The target is a cofilin/actin-depolymerizing factor homolog-related protein from Anaeramoeba flamelloides, possibly a single domain of it.

Target sequence: MTGILPTNECIEQFHEFKFSKEDRFIIYKMDEKLTQIEVEKRGTKKESFEEFYNQLPRDDCRYICYHYDFDVNGQQRSKLIFIGWIPSTSKLKNKMIYATTLLSFKNKLRGIGISLQINSPKDLNEERILERIMSKVRK

Starting minibinder sequence: DDALIRYMKRVKRTMSPRAAKRLLMRIFREENNVPPDASPDDDAEDDVSNGEVESIVNLFLDIFKEL

Modelled complex:
């Protein structure tokens, strides 16, 4: 629909990130002119969810891949999740462009098990993430 | 960019909410190669499902209300 594509670096860094045991998240953003998706930054597993969350802009959009660690009956597990961060307070043009590009970008990132679309910041929390994961695990 | 916004304003002006959702569902399914009869509960990790298309369309419709 929009024709906006990720840079080769987005895909290459995703492949490194996907198999990394030390990385927690990778944040993507579009350039100012909304012509391509770029890697903004990465974070390690030394960062908590709260530290990650506090880095997210409240008036702008992002895409995120996140290694979420959780416990099921004493067993440690991990899930790769994709987050479309599209706060309602972002510019209308940006919200529309990020929303319409989301699925095509996610589809280029192989191995994502769970995706979330967030338009209110308070809807991104660990309880919500775990709830989504558990609904998929029961299948 | 401005063309997308103008198009969506036209859709909002001329179509009921249900008709607009049906149109957007068709557009997003076609863009992502999702058959209209695909299972909405498909949990394949790499494939876009009808459930994911509907979720994005619902998000887009919420943004759409601001037009």
């Amino acid at each position: 629909m929009t024709g906006i594509l990720p840079t080769n670096e987005c895909i290459e860094q995703f492949h490194e990130f996907k198999f990394s045991k030390e990385d927690r998240f990778i944040i993507y953003k579009m350039d100012e002119k909304l012509t391509q998706i770029e890697v903004e930054k990465r974070g390690t597993k030394k960062e908590s969810f709260e530290e990650f969350y506090n880095q997210l802009p409240r008036d702008d959009c992002r895409y995120i891949c996140y290694h979420y660690d959780f416990d099921v009956n004493g067993q440690q597990r991990s899930k790769l999740i994709f987050i479309g961060w599209i706060p309602s307070t972002s510019k209308l043009k940006n919200k529309m462009i990020y929303a319409t590009t989301l699925l095509s970008f996610k589809n280029k990132l192989r191995g994502i098990g769970i995706s979330l679309q967030i338009n209110s910041p308070k809807d991104l929390n660990e309880e919500r993430i775990l709830e989504r994961i558990m609904s998929k695990v029961r299948k | 960019d401005d063309a997308l916004i103008r198009y969506m304003k036209r859709v909002k002006r001329t179509m009921s909410p249900r008709a607009a959702k049906r149109l957007l569902m068709r557009i997003f399914r076609e863009e992502n190669n999702v058959p209209p009869d695909a299972s909405p509960d498909d949990d394949a990790e790499d494939d876009v499902s009808n459930g994911e298309v509907e979720s994005i369309v619902n998000l887009f419709l919420d943004i759409f209300k601001e037009l």

All structures and effects on binding described here are computed, not measured.

The p.Asn32Tyr design is predicted to bind about as well as the starting sequence, which remains the baseline (the best design so far). In binder helix 2, Tyr32 rests against target Leu103, as asparagine does, and adds a hydrogen bond to the backbone of target Ser104. Binder helix 3 gains contacts with target Ala99 and Gln117, but losses at target Met1, Thr100 and Arg110 may offset them.

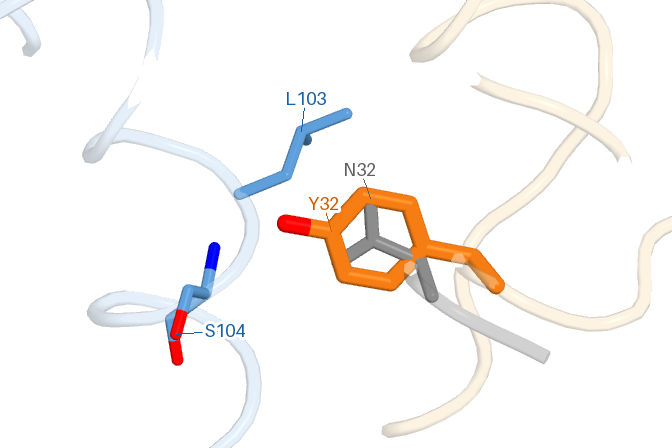
The p.Asn32Tyr site with target Leu103 and Ser104, showing the old side chain in gray, the new one in orange and target residues in blue. Throughout, dashed lines are the polar contacts of just the one model drawn; the discussion ignores those that don't recur across predictions.

With p.Phe60Trp in the binder, predicted affinity holds, and the baseline is unchanged. Both rings sit against target Met96 and Thr100 from helix 3. Tryptophan also hydrogen-bonds to that threonine, without evident benefit.

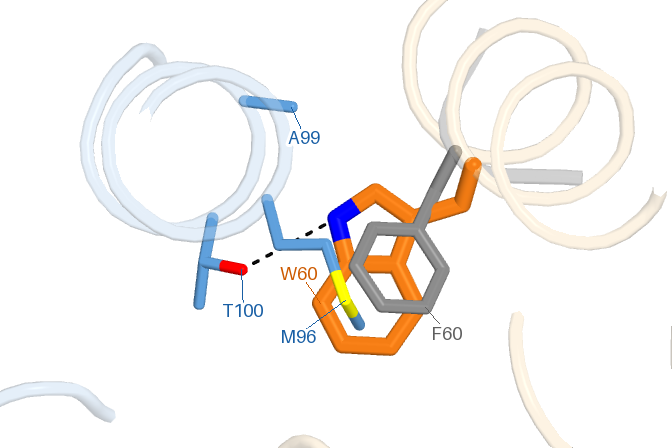
The p.Phe60Trp site with target Met96, Ala99 and Thr100.

For p.Asp47Gly, the computed change in binding is an increase, and this design becomes the baseline. Binder Asp47, in the loop before helix 3, only grazes target Arg110, whereas the Gly47 backbone hydrogen-bonds to target Lys106. Nearby, binder Glu45 gains contact with target Gly111, although binder Asp46 loses a backbone hydrogen bond to target Arg110. Glycine's flexibility may let the loop settle more favorably.

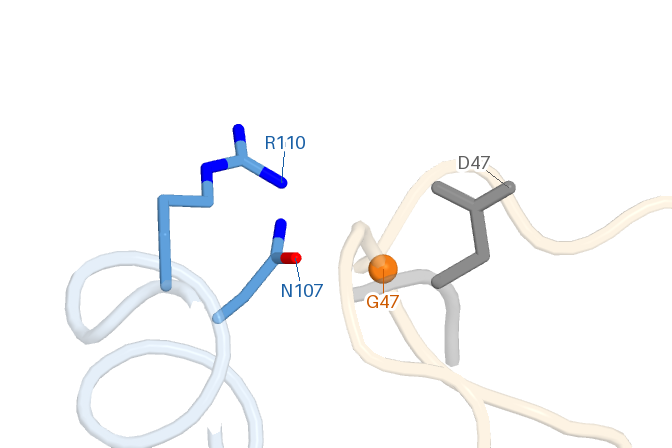
The p.Asp47Gly site with target Asn107 and Arg110.

Carrying p.Val48Tyr/p.Leu67Met, the modelled complex appears far less stable than the baseline, and both mutations are dropped. In the baseline, loop residue Val48 lies against target Leu103 and Asn107, and the binder's terminal Leu67 against target Leu92. The variant cannot be placed reliably on the target. Tyrosine may be too bulky for the valine's site, but the two effects cannot be separated.

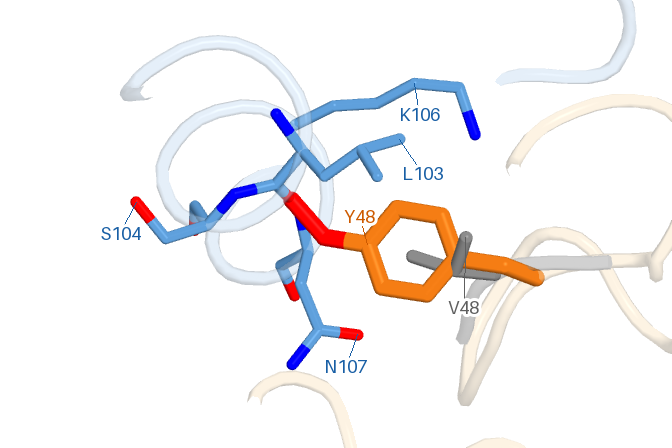
The p.Val48Tyr site with target Leu103, Ser104, Lys106 and Asn107.

The sequence containing p.Asp42Phe is predicted to bind more loosely and is set aside. Asp42 in the binder loop lightly brushes target Gly113, Ile114, Ser115 and Arg132, while phenylalanine finds no lasting partner. Binder Asn32 and Glu45 also lose their respective contacts with target Ser104 and Gly111. A small acidic residue may suit the arginine's surroundings better than a hydrophobic ring.

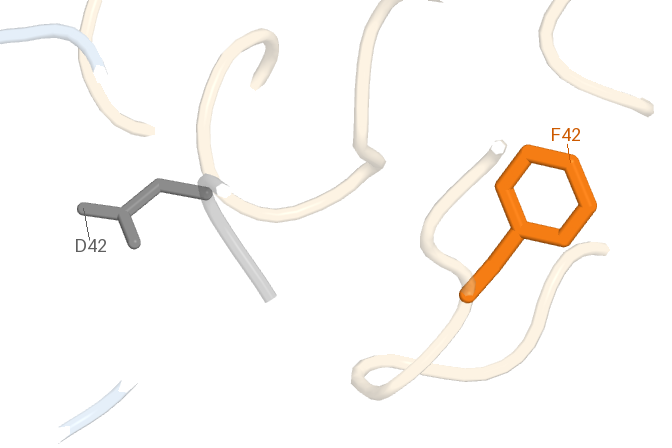
The p.Asp42Phe site, with the old binder overlaid on the new pose and no target residue near enough to draw.

Computed binding strength for p.Met8Leu/p.Glu66Gln is lower than for the baseline, so neither mutation is kept. Met8 in binder helix 1 leans on target Met96, which leucine scarcely reaches. In helix 3, the salt bridge from Glu66 to target Lys95 becomes a hydrogen bond. Binder Leu4 and Ile5 lose contact with target Met96 and Lys93, respectively, suggesting a looser helix 1, though this design isolates neither mutation.

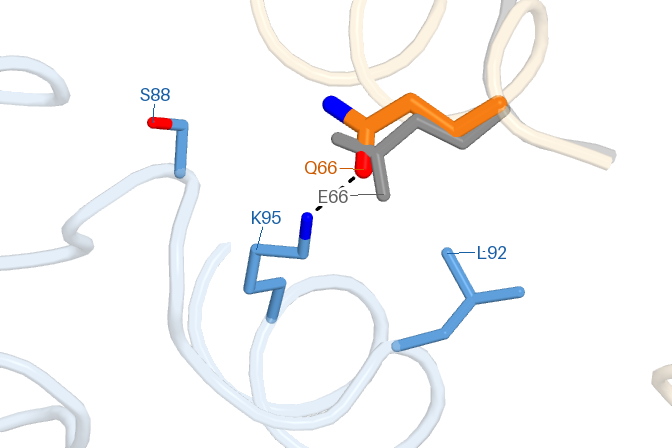
The p.Glu66Gln site with target Ser88, Leu92 and Lys95.

The p.Phe60Tyr design, set against the baseline, is modelled as an equivalent binder and is not retained. Tyrosine keeps phenylalanine's contacts with target Met96 and Thr100, reaches target Ala99 and hydrogen-bonds to the threonine. As with tryptophan, a polar group on a large ring brings no net gain.

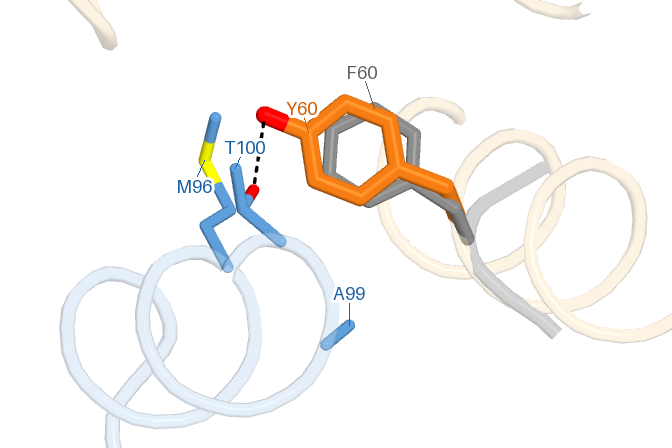
The p.Phe60Tyr site with target Met96, Ala99 and Thr100.

When p.Asp41Tyr is introduced, expected affinity stays about the same, and the baseline stands. Neither residue at this binder loop position engages the target consistently, which fits the outcome.

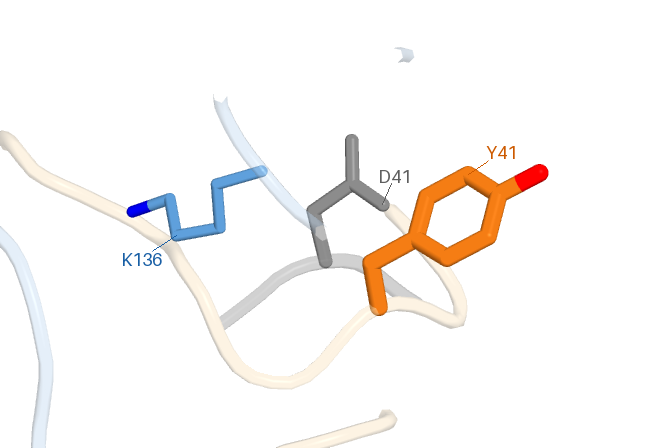
The p.Asp41Tyr site with target Lys136.

The predicted effect of p.Ile56Asn is an increase in binding, and the mutation joins the baseline. Ile56 in binder helix 3 makes hydrophobic contacts with target Ala99, Leu102 and Leu103. Asparagine still touches target Leu103, hydrogen-bonds to the backbone of target Ala99, and bonds to target Gln117 through both side chain and backbone. A compact polar residue apparently suits this border between hydrophobic and polar surface.

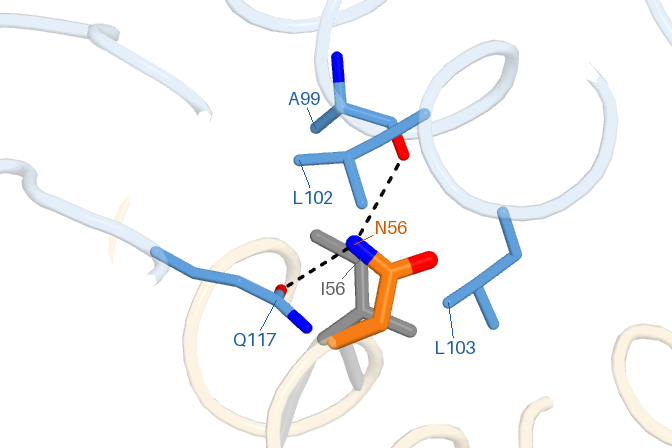
The p.Ile56Asn site with target Ala99, Leu102, Leu103 and Gln117.

With p.Phe60Arg, the computed complex appears much less stable than the baseline, and the mutation is discarded. Binder Phe60 covers target Met96 and Thr100, but the arginine variant yields no trustworthy arrangement from which to read contacts. The cost of burying a charge against this largely nonpolar patch is a plausible cause.

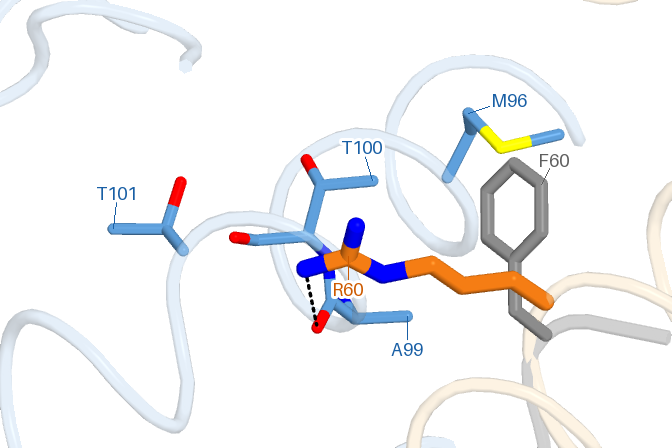
The p.Phe60Arg site with target Met96, Ala99, Thr100 and Thr101.

The sequence containing p.Phe60Val is predicted to bind far more tightly and becomes the baseline. Valine keeps the contact with target Thr100 and trades target Met96 for Ala99. Elsewhere, binder Leu4, Met8 and Leu59 gain contacts with target Ile97, Met1 and Ala99, respectively. A smaller hydrophobic side chain may allow helices 1 and 3 to seat more closely than any of the aromatic rings permits.

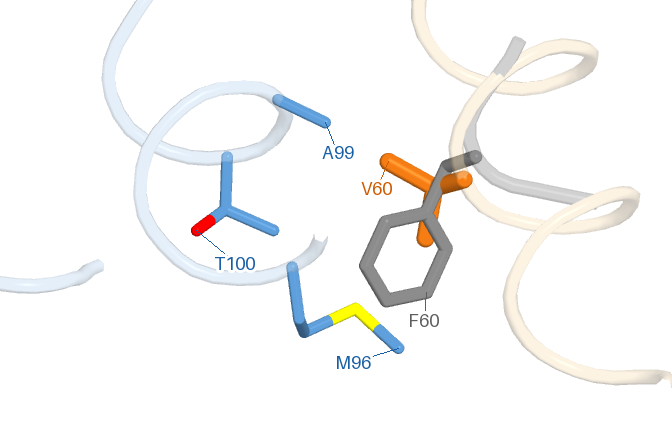
The p.Phe60Val site with target Met96, Ala99 and Thr100.

Modelled binding strength for p.Glu66Ile falls below that of the baseline, which stays in place. Binder Glu66 touches target Leu92 and pairs with the charge of target Lys95, whereas isoleucine holds on to neither. Binder Leu4 also parts from target Ile97, and binder Met8 from target Met1 and Met96. Losing a polar anchor on helix 3 may therefore unsettle helix 1.

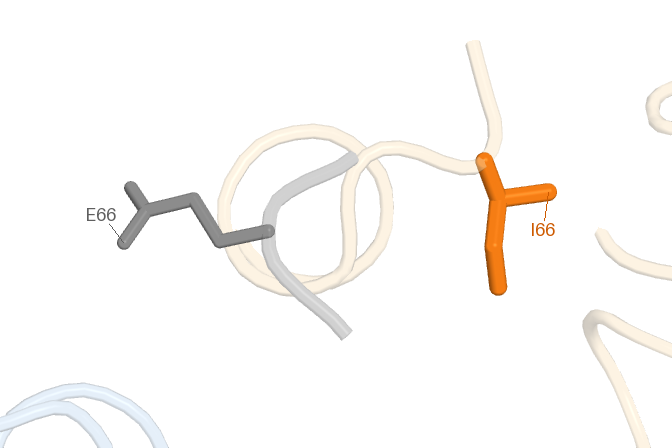
The p.Glu66Ile site, with the old binder overlaid on the new pose and no target residue near enough to draw.

The p.Ser55Asn/p.Phe64Ile design is a stronger predicted binder than the baseline and replaces it. Both helix 3 positions are peripheral before and after, with residue 55 skimming target Gln117 and residue 64 skimming target Met96. Binder Phe28 gains contact with target Leu103, but the mutated residues' own contacts do not explain the result, and neither can be credited alone.

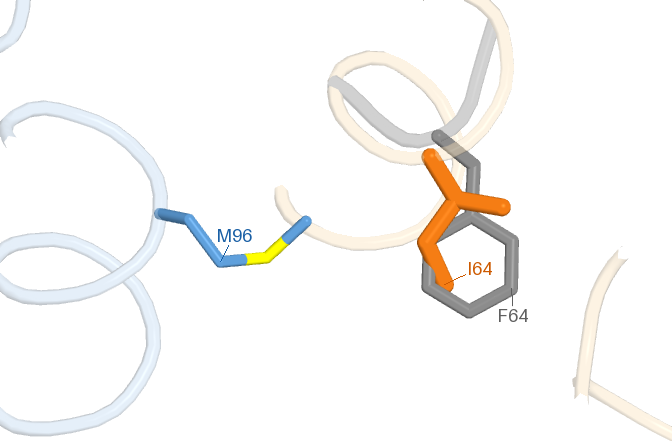
The p.Phe64Ile site with target Met96.

When p.Glu66Gln enters the binder alone, predicted affinity holds, and the baseline keeps glutamate. Glutamine gives up the contact with target Leu92 and replaces the salt bridge to target Lys95 with a hydrogen bond. Given the isoleucine result, a polar partner for this lysine seems to matter more than a charge. The outcome also points to p.Met8Leu as the likelier liability in the earlier pair, although the baselines differ.

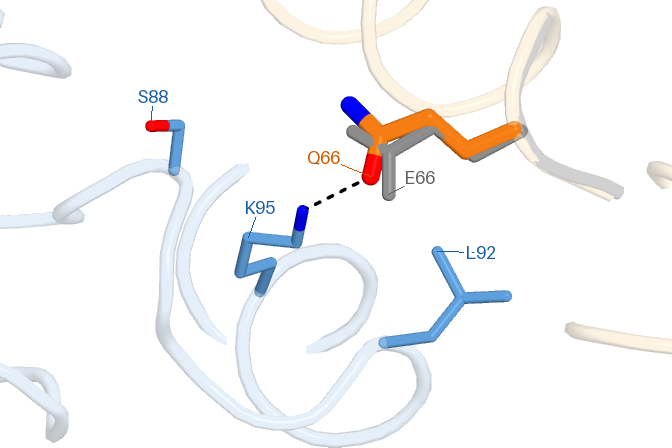
The p.Glu66Gln site with target Ser88, Leu92 and Lys95.

For p.Glu45Ile, the computed change in binding is negligible, and the mutation is not carried forward. Both loop residues touch target Gly111, but the isoleucine variant lacks the backbone-to-backbone hydrogen bond with it. That bond and the glutamate's charge seem dispensable here.

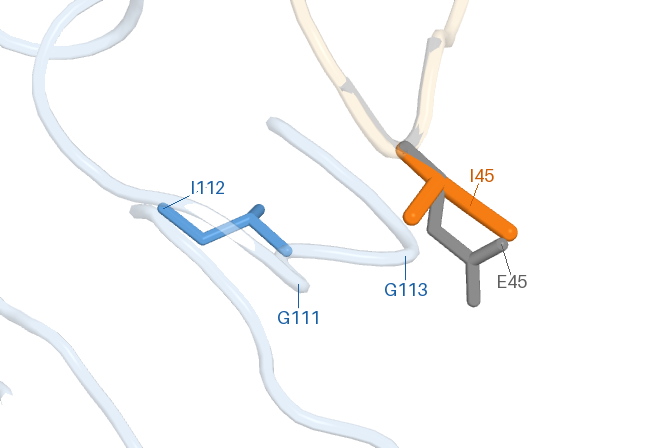
The p.Glu45Ile site with target Gly111, Ile112 and Gly113.

Carrying p.Asp41Tyr, now in a later background, the modelled complex appears as stable as the baseline, which is retained. Binder Asp41 here forms a salt bridge with target Lys139, and tyrosine makes no persistent contact. The bridge presumably contributes little, as is common for ion pairs exposed to water.

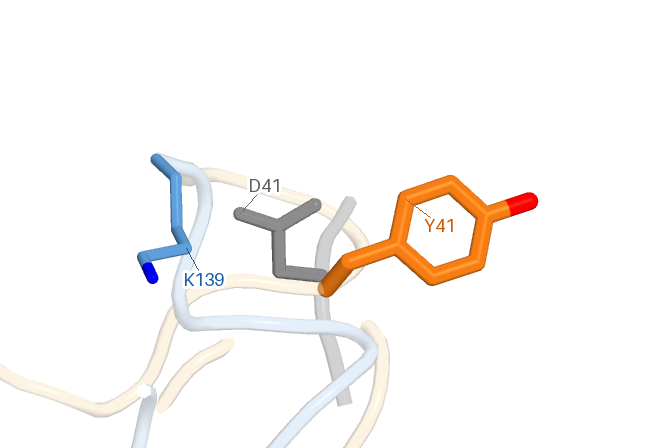
The p.Asp41Tyr site with target Lys139.

The sequence containing p.Asn56Thr is expected to bind about as tightly as the baseline, and asparagine stays. Threonine preserves the contact with target Leu103 and the side-chain and backbone hydrogen bonds to target Gln117, but loses the bond to target Ala99. Hydrogen bonding to the glutamine is thus the likelier source of asparagine's advantage over isoleucine.

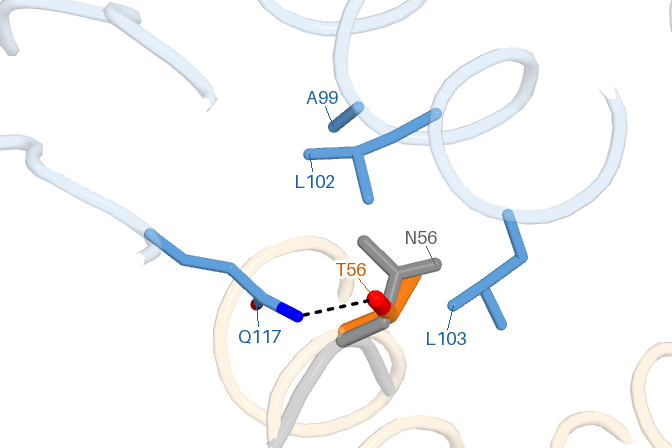
The p.Asn56Thr site with target Ala99, Leu102, Leu103 and Gln117.

Predicted binding strength for p.Asp43Gln is level with the baseline, and the mutation is left out. Asp43 in the binder loop touches target Ile114, hydrogen-bonds to target Ser115 and forms a salt bridge with target Arg132. Glutamine makes only glancing contact with target Ile112 and Lys136. The contacts do not explain why this loss is tolerated.

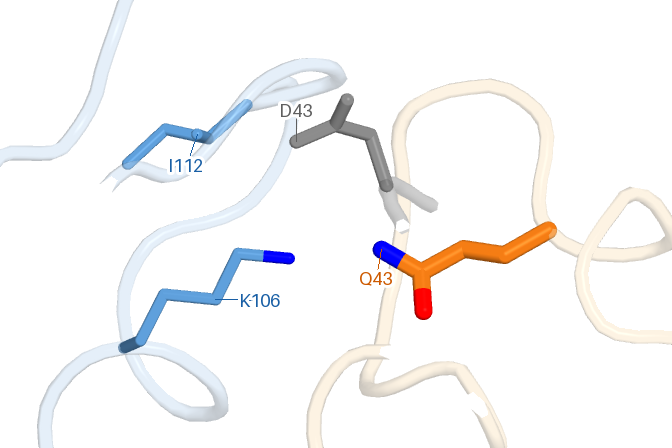
The p.Asp43Gln site with target Lys106 and Ile112, the old binder overlaid on the new pose.

The p.Ile64Trp design, set against the baseline, is a weaker predicted binder and is not adopted. Either side chain at this helix 3 position only just reaches target Met96, and the distant binder Asp46 loses contact with target Arg110. The local contacts offer no clear cause, though aromatic bulk may be unfavorable here.

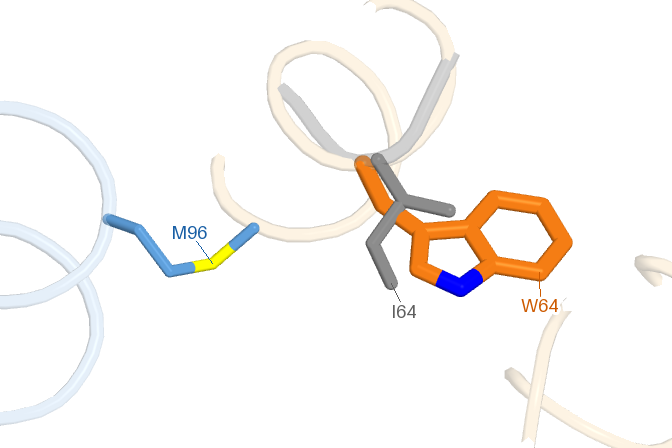
The p.Ile64Trp site with target Met96.

The best design overall carries p.Asp47Gly/p.Ser55Asn/p.Ile56Asn/p.Phe60Val/p.Phe64Ile. It is predicted to bind far more strongly than the starting sequence, and its interface is modelled with confidence.

Final sequence: DDALIRYMKRVKRTMSPRAAKRLLMRIFREENNVPPDASPDDDAEDGVSNGEVENNVNLVLDIIKEL

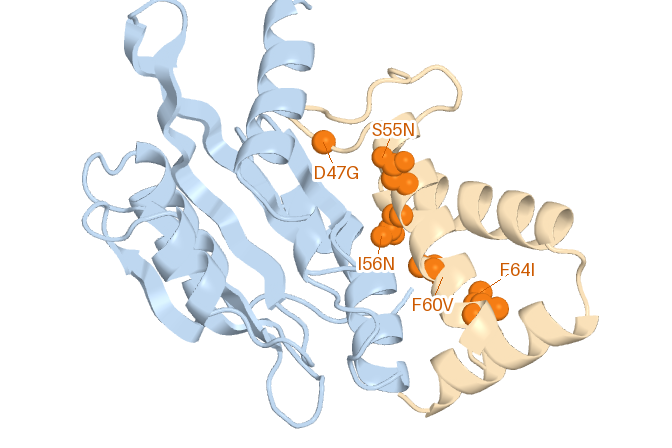
The whole final complex, with the target in pale blue, the binder in pale orange and side chains that differ from the start as orange spheres.

The predictions favor a binder that covers target Met1 and the helical surface around target Met96, Ala99, Thr100 and Leu103 with closely fitting hydrophobic side chains. Binder Leu4, Ile5, Met8, Phe28, Val48, Leu59, Val60 and Ile63 supply much of this cover. Position 60 shows the sharpest preference: small, nonpolar valine fares best, the aromatic residues tried are roughly interchangeable, and arginine is strongly disfavored.

Around this core, the predictions favor a compact polar residue at binder position 56, asparagine or threonine, to pair with target Gln117, and glutamate or glutamine at 66 to meet target Lys95. They also favor glycine at 47, whose backbone reaches target Lys106, and binder Asn55 and Ile64 as a pair. Binder loop positions 41, 43 and 45 tolerate the replacements tried. Besides arginine at 60, the changes to avoid in the binder are phenylalanine at 42, isoleucine at 66, tryptophan at 64, and the combinations p.Val48Tyr/p.Leu67Met and p.Met8Leu/p.Glu66Gln.